Fitting a helical minibinder to a lipid-transfer protein

How can a small, soluble protein cover a greasy surface bordered by charged residues? It must fit nonpolar side chains against the helices and strands of this site while leaving polar groups in reach of water or a partner. The target is non-specific lipid-transfer protein-like 1 from hoverflies (Syrphini), possibly a single domain of it, and the binder has 67 residues, with two helices joined by a loop.

Target: MNSQVIIEKIMEKMQAVDPAERTIFVIYQFHFTKADGTPSKSFVFDLKDLKIYEGTTDKADGEVTIIDEDFYALVSKKMSLDEYIASGKAKMSGNVSDLKKLVEKYHI

Starting binder: SMERLLEQLGEMAMLAFIIKLARNGDDEDDEEDIDDILEEAIEIARRLLEKYERAMEEERRRRRRRQ

A model of the two together, with the target as the first chain:
């Protein structure tokens, strides 16, 4: 998996975080795939315990599926999020109208 | 709760967050703490979702005009 080094870099950054400064606590499930959609590796980004590990969890607050090569390109600045969405590869779960209401309510 | 907010913001906010976290400190910019990175990622995701919704609306208009 090409993005393995990126995952390890993020693990390192999470270890340096001061827990007392955080106000946001979520667990996110990431599924990386090959370009043809076949599974590669899955990781749990645990922002409650500030750890990342390979595997799956039933406690995730959200879930993302993304092609490994696309994730690598996004992090490496070879592709922007605008380009990723325009390509039609971005999957959006949930209700977009409700999402906009929440963002407006909390001035995010 | 903030957890519900992130859940409602969907996959794009978390993707933007992880990308910004991976890039944090790579450039000459000052290093940011994790909550600030997340707030910025949520704002980026909100702008992108608004652009996406407008693009989908315009495409639906074009399809109706072809009929």
């Amino acid at each position: 998996m090409n993005s393995q080094v990126i995952i390890e870099k993020i693990m390192e950054k999470m270890q340096a975080v001061d827990p007392a400064e955080r106000t946001i606590f979520v667990i996110y499930q990431f599924h990386f795939t090959k370009a043809d959609g076949t599974p590669s590796k899955s990781f749990v980004f645990d922002l409650k315990d500030l750890k990342i590990y390979e595997g799956t969890t039933d406690k995730a607050d959200g879930e993302v599926t993304i092609i490994d090569e696309d994730f690598y390109a996004l992090v490496s600045k070879k592709m922007s999020l605008d380009e990723y969405i325009a390509s039609g590869k971005a999957k959006m779960s949930g209700n977009v109208s409700d999402l906009k209401k929440l963002v407006e309510k909390y001035h995010i | 709760s903030m957890e519900r907010l992130l859940e409602q913001l969907g996959e794009m906010a978390m993707l933007a967050f992880i990308i910004k976290l991976a890039r944090n400190g790579d450039d000459e910019d000052d290093e940011e703490d994790i909550d600030d990175i997340l707030e910025e990622a949520i704002e980026i995701a909100r702008r992108l979702l608004e652009k996406y919704e407008r693009a989908m609306e315009e495409e639906r208009r074009r399809r109706r005009r072809r009929q």

All structures and binding effects here are model predictions, and none is an experimental finding. Each candidate adds mutations to the incumbent, the best design so far, and is compared with it. Mutated residues always belong to the binder.

1. Is a candidate with glutamate in place of Asp27 and lysine in place of Asp35 expected to outperform the starting binder? Prediction: no, they perform alike. Loop position 27 loses a marginal contact with target Lys77. In the second helix, Lys35 rests against target Thr23, giving up the aspartate's hydrogen bonds to it and its packing on Arg22. Those contacts appear dispensable, and the starting binder remains the incumbent.

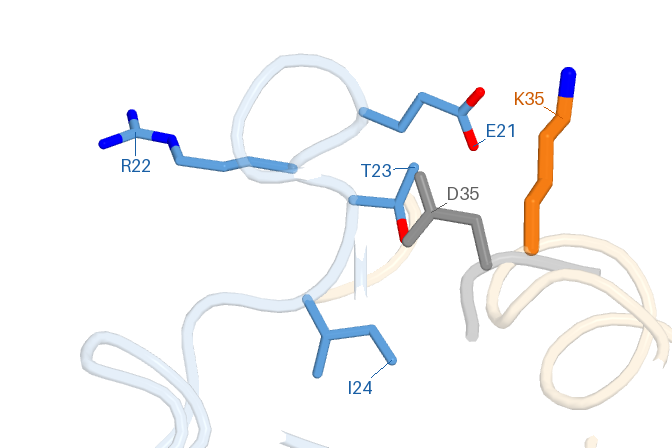
Lysine in place of Asp35 near target Glu21, Arg22, Thr23 and Ile24, with the old side chain gray, the new one orange and target residues blue. In every panel, a dashed line is a polar contact in that particular model; the text goes by what most predictions agree on, which may be fewer bonds.

2. True or false: phenylalanine in place of Leu15 and arginine in place of Glu39 would boost predicted affinity? Prediction: true, and both mutations are kept. The first helix's Leu15 touches target Ile66, Phe71, Leu81 and Tyr84. The ring leaves Phe71 but holds the others and adds Phe30, Val64, Leu74, Ile85, Ala90 and Met92, suggesting a fuller hydrophobic pocket. On the second helix, Arg39 lies against target Tyr106, where glutamate only grazed Ile108. The whole binder also shifts, so the credit cannot be divided.

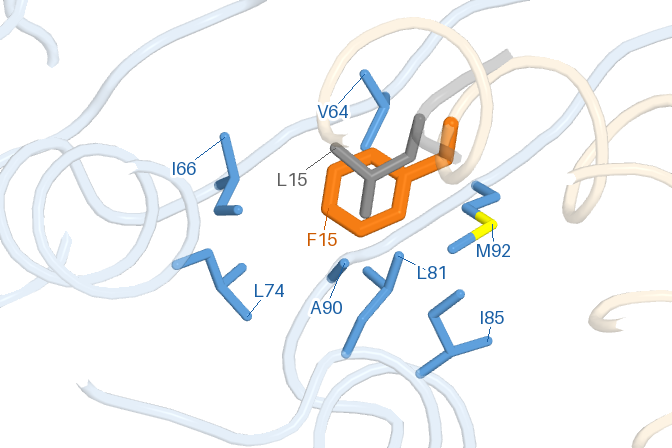
Phenylalanine in place of Leu15 among target Val64, Ile66, Leu74, Leu81, Ile85, Ala90 and Met92.

3. Could you say whether arginine in place of Glu7 and asparagine in place of Glu11 favor binding? Prediction: the pair is neutral and is not retained. Both sit early in the first helix. Arg7 touches target Asn95 as glutamate does. Asn11 preserves the contacts with target Tyr28, Met92, Ser93 and Gly94 and adds a hydrogen bond to the Ser93 backbone. Neither negative charge seems essential.

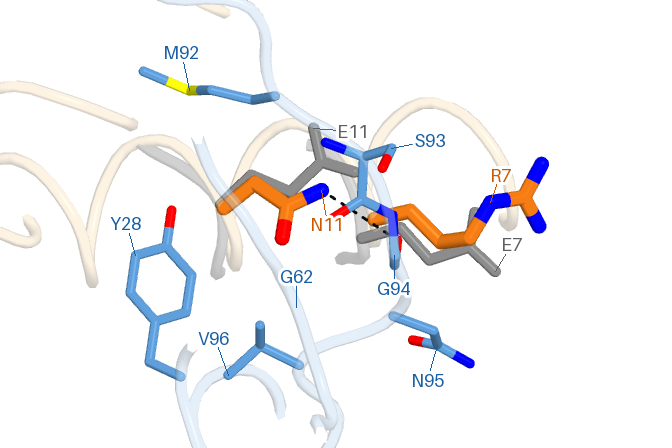
Asparagine in place of Glu11 and arginine in place of Glu7 near target Tyr28, Met92, Ser93, Gly94 and Asn95.

4. What is the expected outcome of tyrosine in place of Glu7 and arginine in place of Ala22? Prediction: binding is likely much impaired, and the incumbent stays. No reliable bound structure emerges. In the incumbent, Glu7 touches target Asn95, while Ala22 nestles against Ile10 and Val75. A long, charged arginine may not fit that nonpolar spot, although the tyrosine could also be responsible.

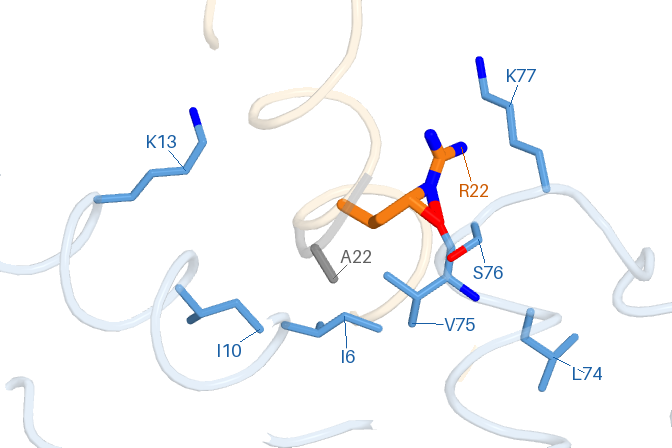
Arginine in place of Ala22, with target Ile6, Ile10, Lys13, Leu74 and Val75.

5. Does threonine in place of Glu11, with valine in place of Ile19, beat the incumbent at binding? Prediction: no, they are level, and neither mutation is kept. Thr11 stays against target Tyr28 and Met92 but loses Ser93 and the hydrogen bond to Gly94. Val19, in the middle of the first helix, reaches the same target Phe71, Leu74 and Leu81 as isoleucine. A smaller side chain with the same branching apparently suffices.

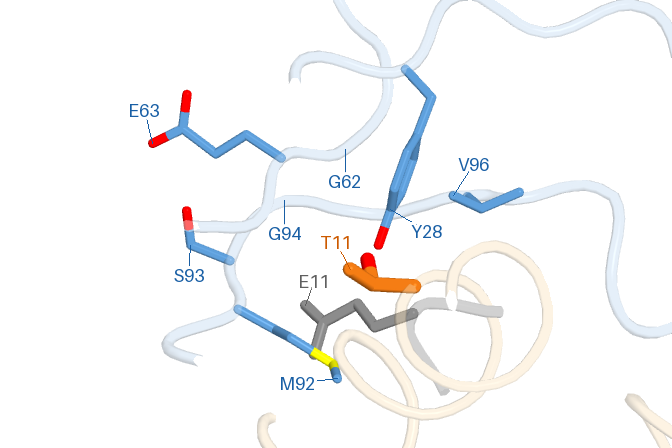
Threonine in place of Glu11 near target Tyr28, Met92, Ser93 and Gly94.

6. True or false: alanine in place of Gly25 and arginine in place of Lys51 would raise modelled affinity? Prediction: true, and this candidate becomes the incumbent. Neither old residue has a stable contact. Ala25 now meets target Lys9 and Ile10, and alanine generally steadies a helix better than glycine. Arg51, on the second helix, forms a salt bridge with target Glu83. Either or both could supply the gain.

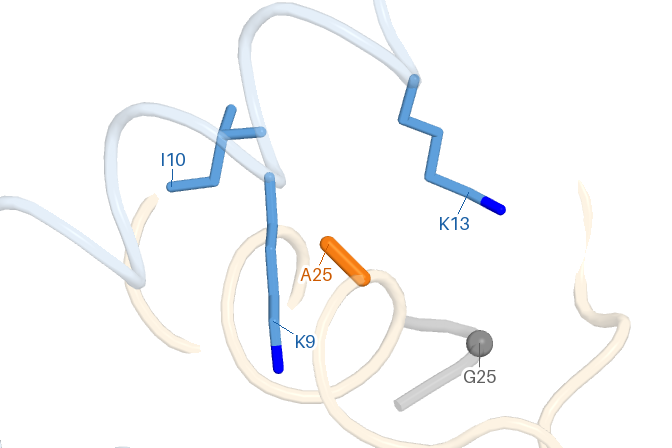
Alanine in place of Gly25 beside target Lys9, Ile10 and Lys13, with the old binder laid onto the new pose.

7. Would aspartate in place of Glu7 and leucine in place of Ile18 be favorable for binding? Prediction: no, unfavorable, so both are dropped. Position 7 has no lasting contact either way, and Leu18 meets target Phe30 and Phe45 as isoleucine does. These contacts do not explain the decline. Binder Phe15 does lose target Phe30, so altered branching may disturb the core, or aspartate may weaken the helix.

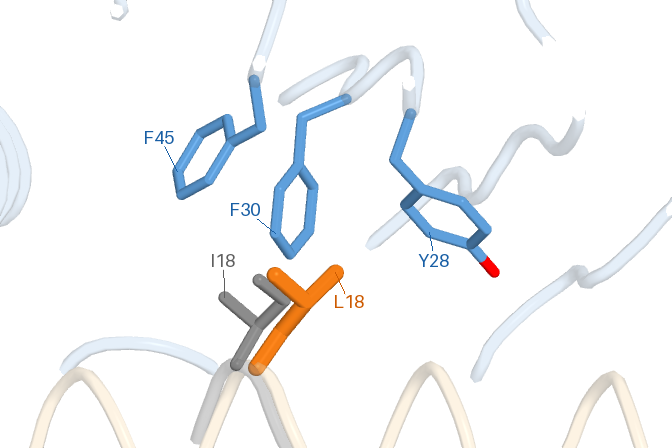
Leucine in place of Ile18 beside target Tyr28, Phe30 and Phe45.

8. What should be expected from aspartate in place of Glu11 and leucine in place of Ile19? Prediction: binding is likely far poorer, and the candidate is discarded. The complex cannot be placed with confidence. Glu11 had touched target Met92, Ser93 and Gly94, and Ile19 had touched Phe71, Leu74 and Leu81. Since asparagine, threonine and valine are tolerated at these respective sites, shortening alone is an unlikely cause. A charge held close to the backbone, or leucine's different branching, might be.

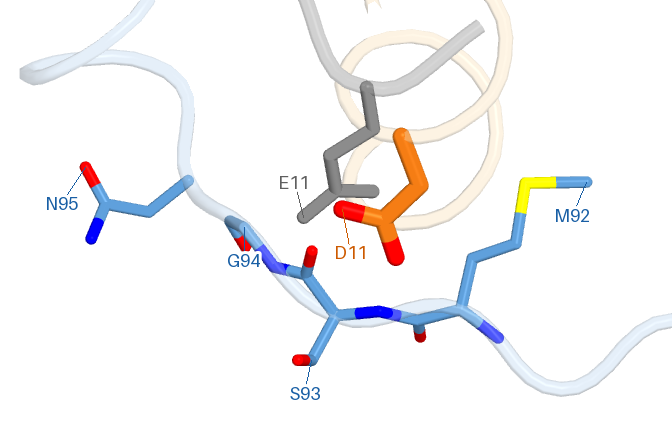
Aspartate in place of Glu11, with target Met92, Ser93, Gly94 and Asn95.

9. Does valine in place of Asp26, with leucine in place of Ile34, outperform the incumbent? Prediction: yes, and both are carried forward. At the end of the first helix, valine trades a salt bridge with target Lys9 for packing on Ile6, Lys9 and Val75. Across the loop, position 34 moves from target Met14 to Val17. Covering nonpolar surface may be worth more than an exposed ion pair, though the valine is not tested alone.

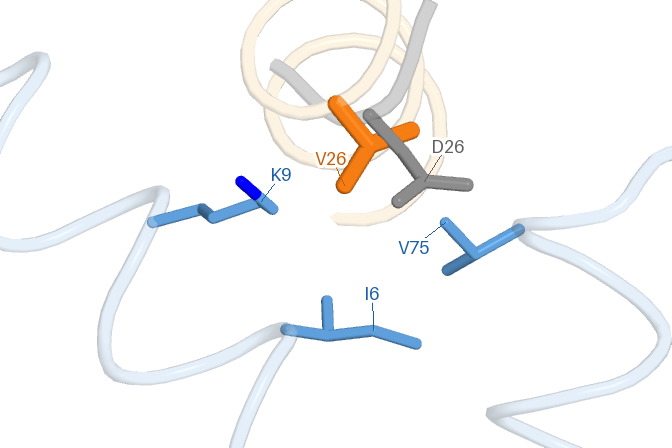
Valine in place of Asp26 beside target Ile6, Lys9 and Val75.

10. True or false: glutamine in place of Leu6 and arginine in place of Ala16 would lift predicted affinity? Prediction: false; it falls, and the incumbent stands. Leu6 packs against target Lys100, whereas Gln6 touches Asp98 and hydrogen-bonds with the Leu99 and Lys100 backbone. Ala16 skims target Leu81 and Ile85, whereas Arg16 lies on Leu81 and pairs with Asp82. Meanwhile, binder Met14, Phe15 and Leu34 lose target Ile24, Phe30 and Val17, respectively. The polar gains seem not to repay that loss of packing.

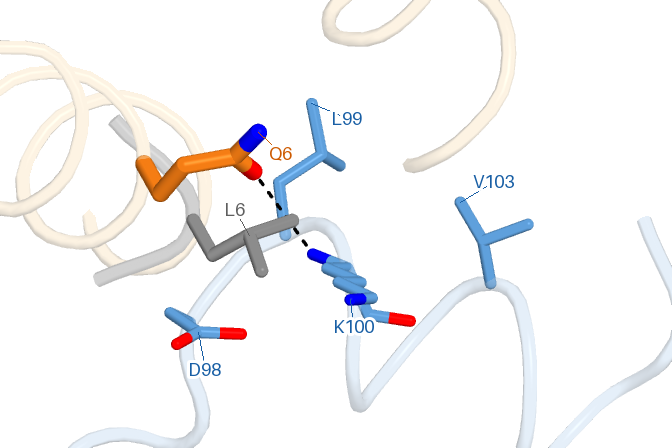
Glutamine in place of Leu6 near target Asp98, Leu99, Lys100 and Val103.

11. Are phenylalanine in place of Met14 and lysine in place of Val26 favorable for binding? Prediction: no, unfavorable, and neither is kept. Like methionine, Phe14 touches target Ile24, Val26 and Tyr28, but it exchanges Leu99 for Leu102. Lys26 keeps target Lys9 and Val75 and loses Ile6. A rigid ring may fit less well, or the lysine may be repelled by Lys9, despite new salt bridges from the binder's loop.

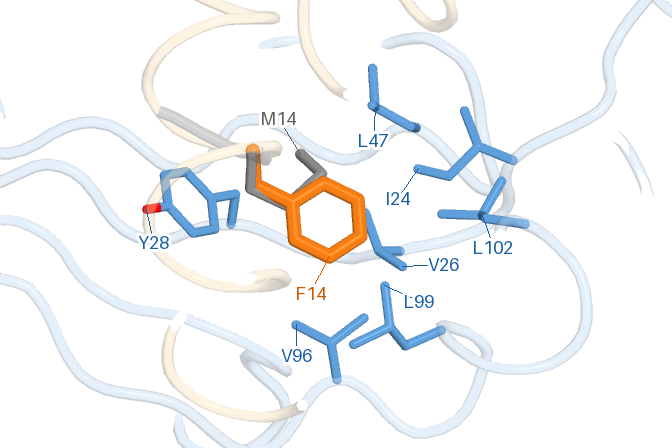
Phenylalanine in place of Met14 among target Ile24, Val26, Tyr28, Leu99 and Leu102.

12. What is expected from glycine in place of Ala22, serine in place of Asn24, valine in place of Asp30 and alanine in place of Leu38? Prediction: binding is likely comparable, so the incumbent stays. Gly22 loosens the packing on target Ile10 and Val75, Ser24 preserves the hydrogen bond to Lys13, and loop position 30 remains unengaged. Ala38 holds target Ile24 but releases Leu102 and Tyr106. These peripheral sites seem to tolerate less bulk.

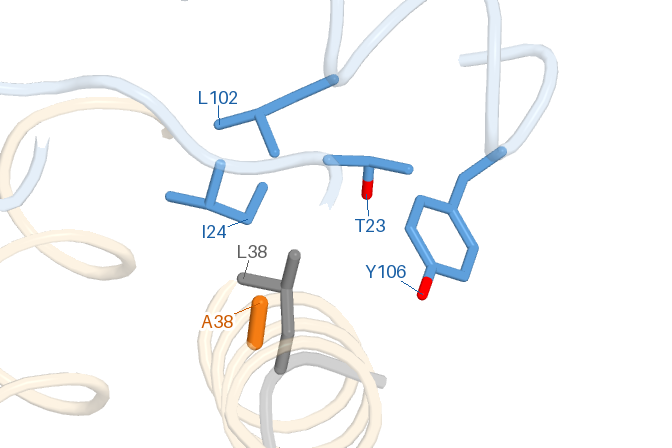
Alanine in place of Leu38 near target Thr23, Ile24, Leu102 and Tyr106.

13. Do glutamate in place of Leu6, serine in place of Leu9, aspartate in place of Ala16 and tyrosine in place of Leu21 improve binding? Prediction: no, the candidate badly underperforms and is dropped. Glu6 keeps only a faint contact with target Lys100, Ser9 loses Val103, and Asp16 brings its negative charge close to Asp82. Tyr21 retains leucine's partners, target Ile10 and Met14. Lost hydrophobic packing and charge repulsion are both plausible causes.

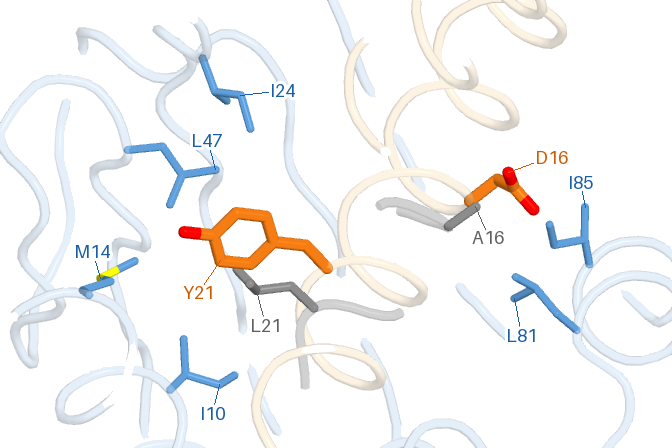
Tyrosine in place of Leu21 and aspartate in place of Ala16, with target Ile10, Met14, Leu81 and Ile85.

14. True or false: glycine in place of Leu6, lysine in place of Leu9, tryptophan in place of Glu11 and glutamine in place of Ile44 would increase computed affinity? Prediction: false; it drops sharply, and none is kept. Trp11 extends from target Met92 onto Gly62, Glu63, Ser93, Gly94 and Val96. Gln44 hydrogen-bonds to target Asp82, which isoleucine only brushes. However, positions 6 and 9 let go of target Lys100 and Val103. Removing both leucines again accompanies a large decline, suggesting that they anchor the first helix.

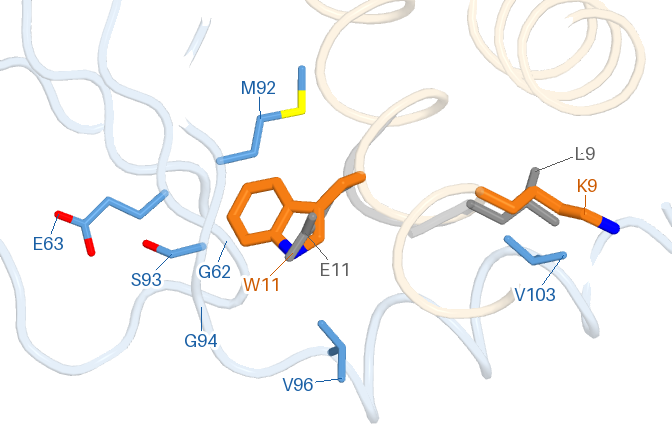
Tryptophan in place of Glu11 and lysine in place of Leu9, with target Gly62, Glu63, Met92, Ser93, Val96 and Val103.

15. Could alanine in place of Ile44 and glutamate in place of Arg51 favor binding? Prediction: no, they are unfavorable, and the incumbent holds. Ile44 lightly touches target Leu81, Asp82 and Ile85, and alanine grazes only Asp82. Glu51 forfeits the salt bridge with target Glu83. The charge reversal beside this acidic patch looks the likelier cause, though the smaller alanine may contribute.

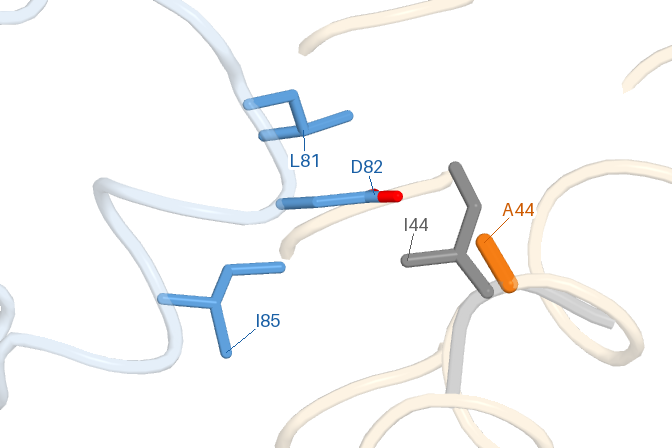
Alanine in place of Ile44 near target Leu81, Asp82 and Ile85.

16. What is the expected result of lysine in place of Glu11, leucine in place of Met14, arginine in place of Glu43 and valine in place of Leu48? Prediction: binding is likely improved, and all four are adopted. Lys11 adds target Ser93 to Met92. Leu14 swaps target Ile24 for Val96 while keeping Val26, Tyr28 and Leu99. Previously unengaged position 43 now brushes target Ile108, and Val48 adds Ala86 to Asp82 and Ile85. Better aliphatic fit or a more positive binder may help, but no single mutation is isolated.

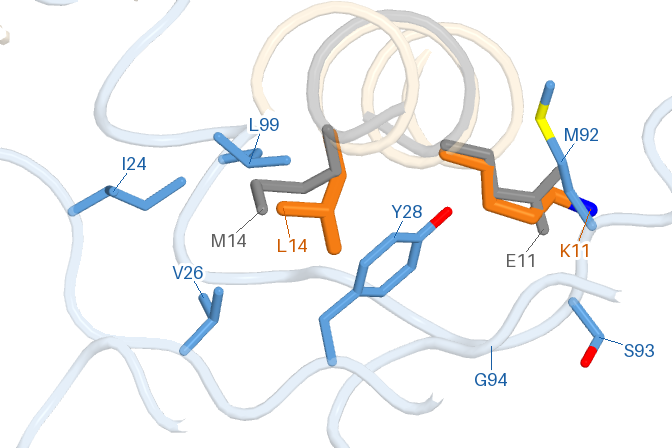
Leucine in place of Met14 and lysine in place of Glu11, with target Ile24, Val26, Tyr28, Met92, Ser93 and Leu99.

17. Does phenylalanine in place of Asn24, with lysine in place of Glu32, surpass the incumbent at binding? Prediction: no, it underperforms and is set aside. Phe24 leans on target Lys13 but cannot make asparagine's side-chain hydrogen bond. Loop position 32 has no stable contact before or after, and binder Leu6 loses target Lys100. Since serine preserves the bond in a neutral candidate, a polar partner for Lys13 may matter.

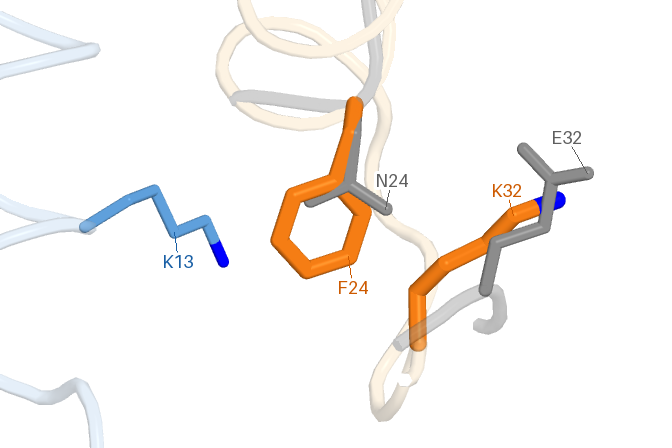
Phenylalanine in place of Asn24 and lysine in place of Glu32, with target Lys13.

The best design overall is candidate 16, which accumulates the mutations of candidates 2, 6, 9 and 16. It is predicted to bind far better than the starting binder, and its interface is modelled with confidence.

Final binder: SMERLLEQLGKMALFAFIIKLARNAVDEDDEEDLDDILREAIRIARRVLERYERAMEEERRRRRRRQ

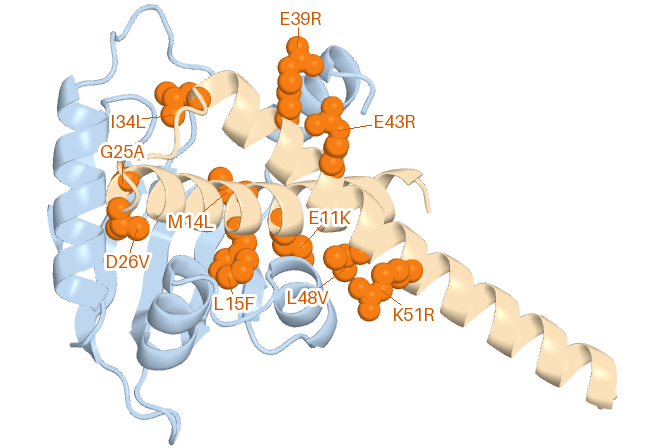
The final complex, with the target pale blue, the binder pale orange and side chains that differ from the start as orange spheres.

What does this target want? With the caution that mutations always come in groups, the predictions favor a hydrophobic first helix centered on Phe15, in the pocket lined by target Phe30, Ile66, Leu74, Leu81, Ile85 and Met92. Around it they favor Leu14 against target Tyr28 and Leu99, Ile18 against Phe30 and Phe45, and isoleucine or valine at 19 against Phe71. Binder Leu6 and Leu9 secure one end near target Lys100 and Val103. At the other, small residues at 22 and 25 and valine at 26 cover target Ile6, Ile10 and Val75.

At the rim, the predictions favor a small hydrogen-bonding residue at 24 for target Lys13, and arginines at 47 and 51 for Asp82 and Glu83. The second helix also lays Arg39 on target Tyr106 and Val48 on Ile85. Position 11 accepts several polar residues, with lysine in the best design.

The changes to avoid, each seen only alongside others, are replacing Leu6 or Leu9 with polar residues or glycine, adding bulk at 22, putting leucine at 18 or 19 or aspartate at 11, and bringing acids toward target Asp82 and Glu83. Extra hydrogen bonds and salt bridges do not appear to make up for lost hydrophobic packing.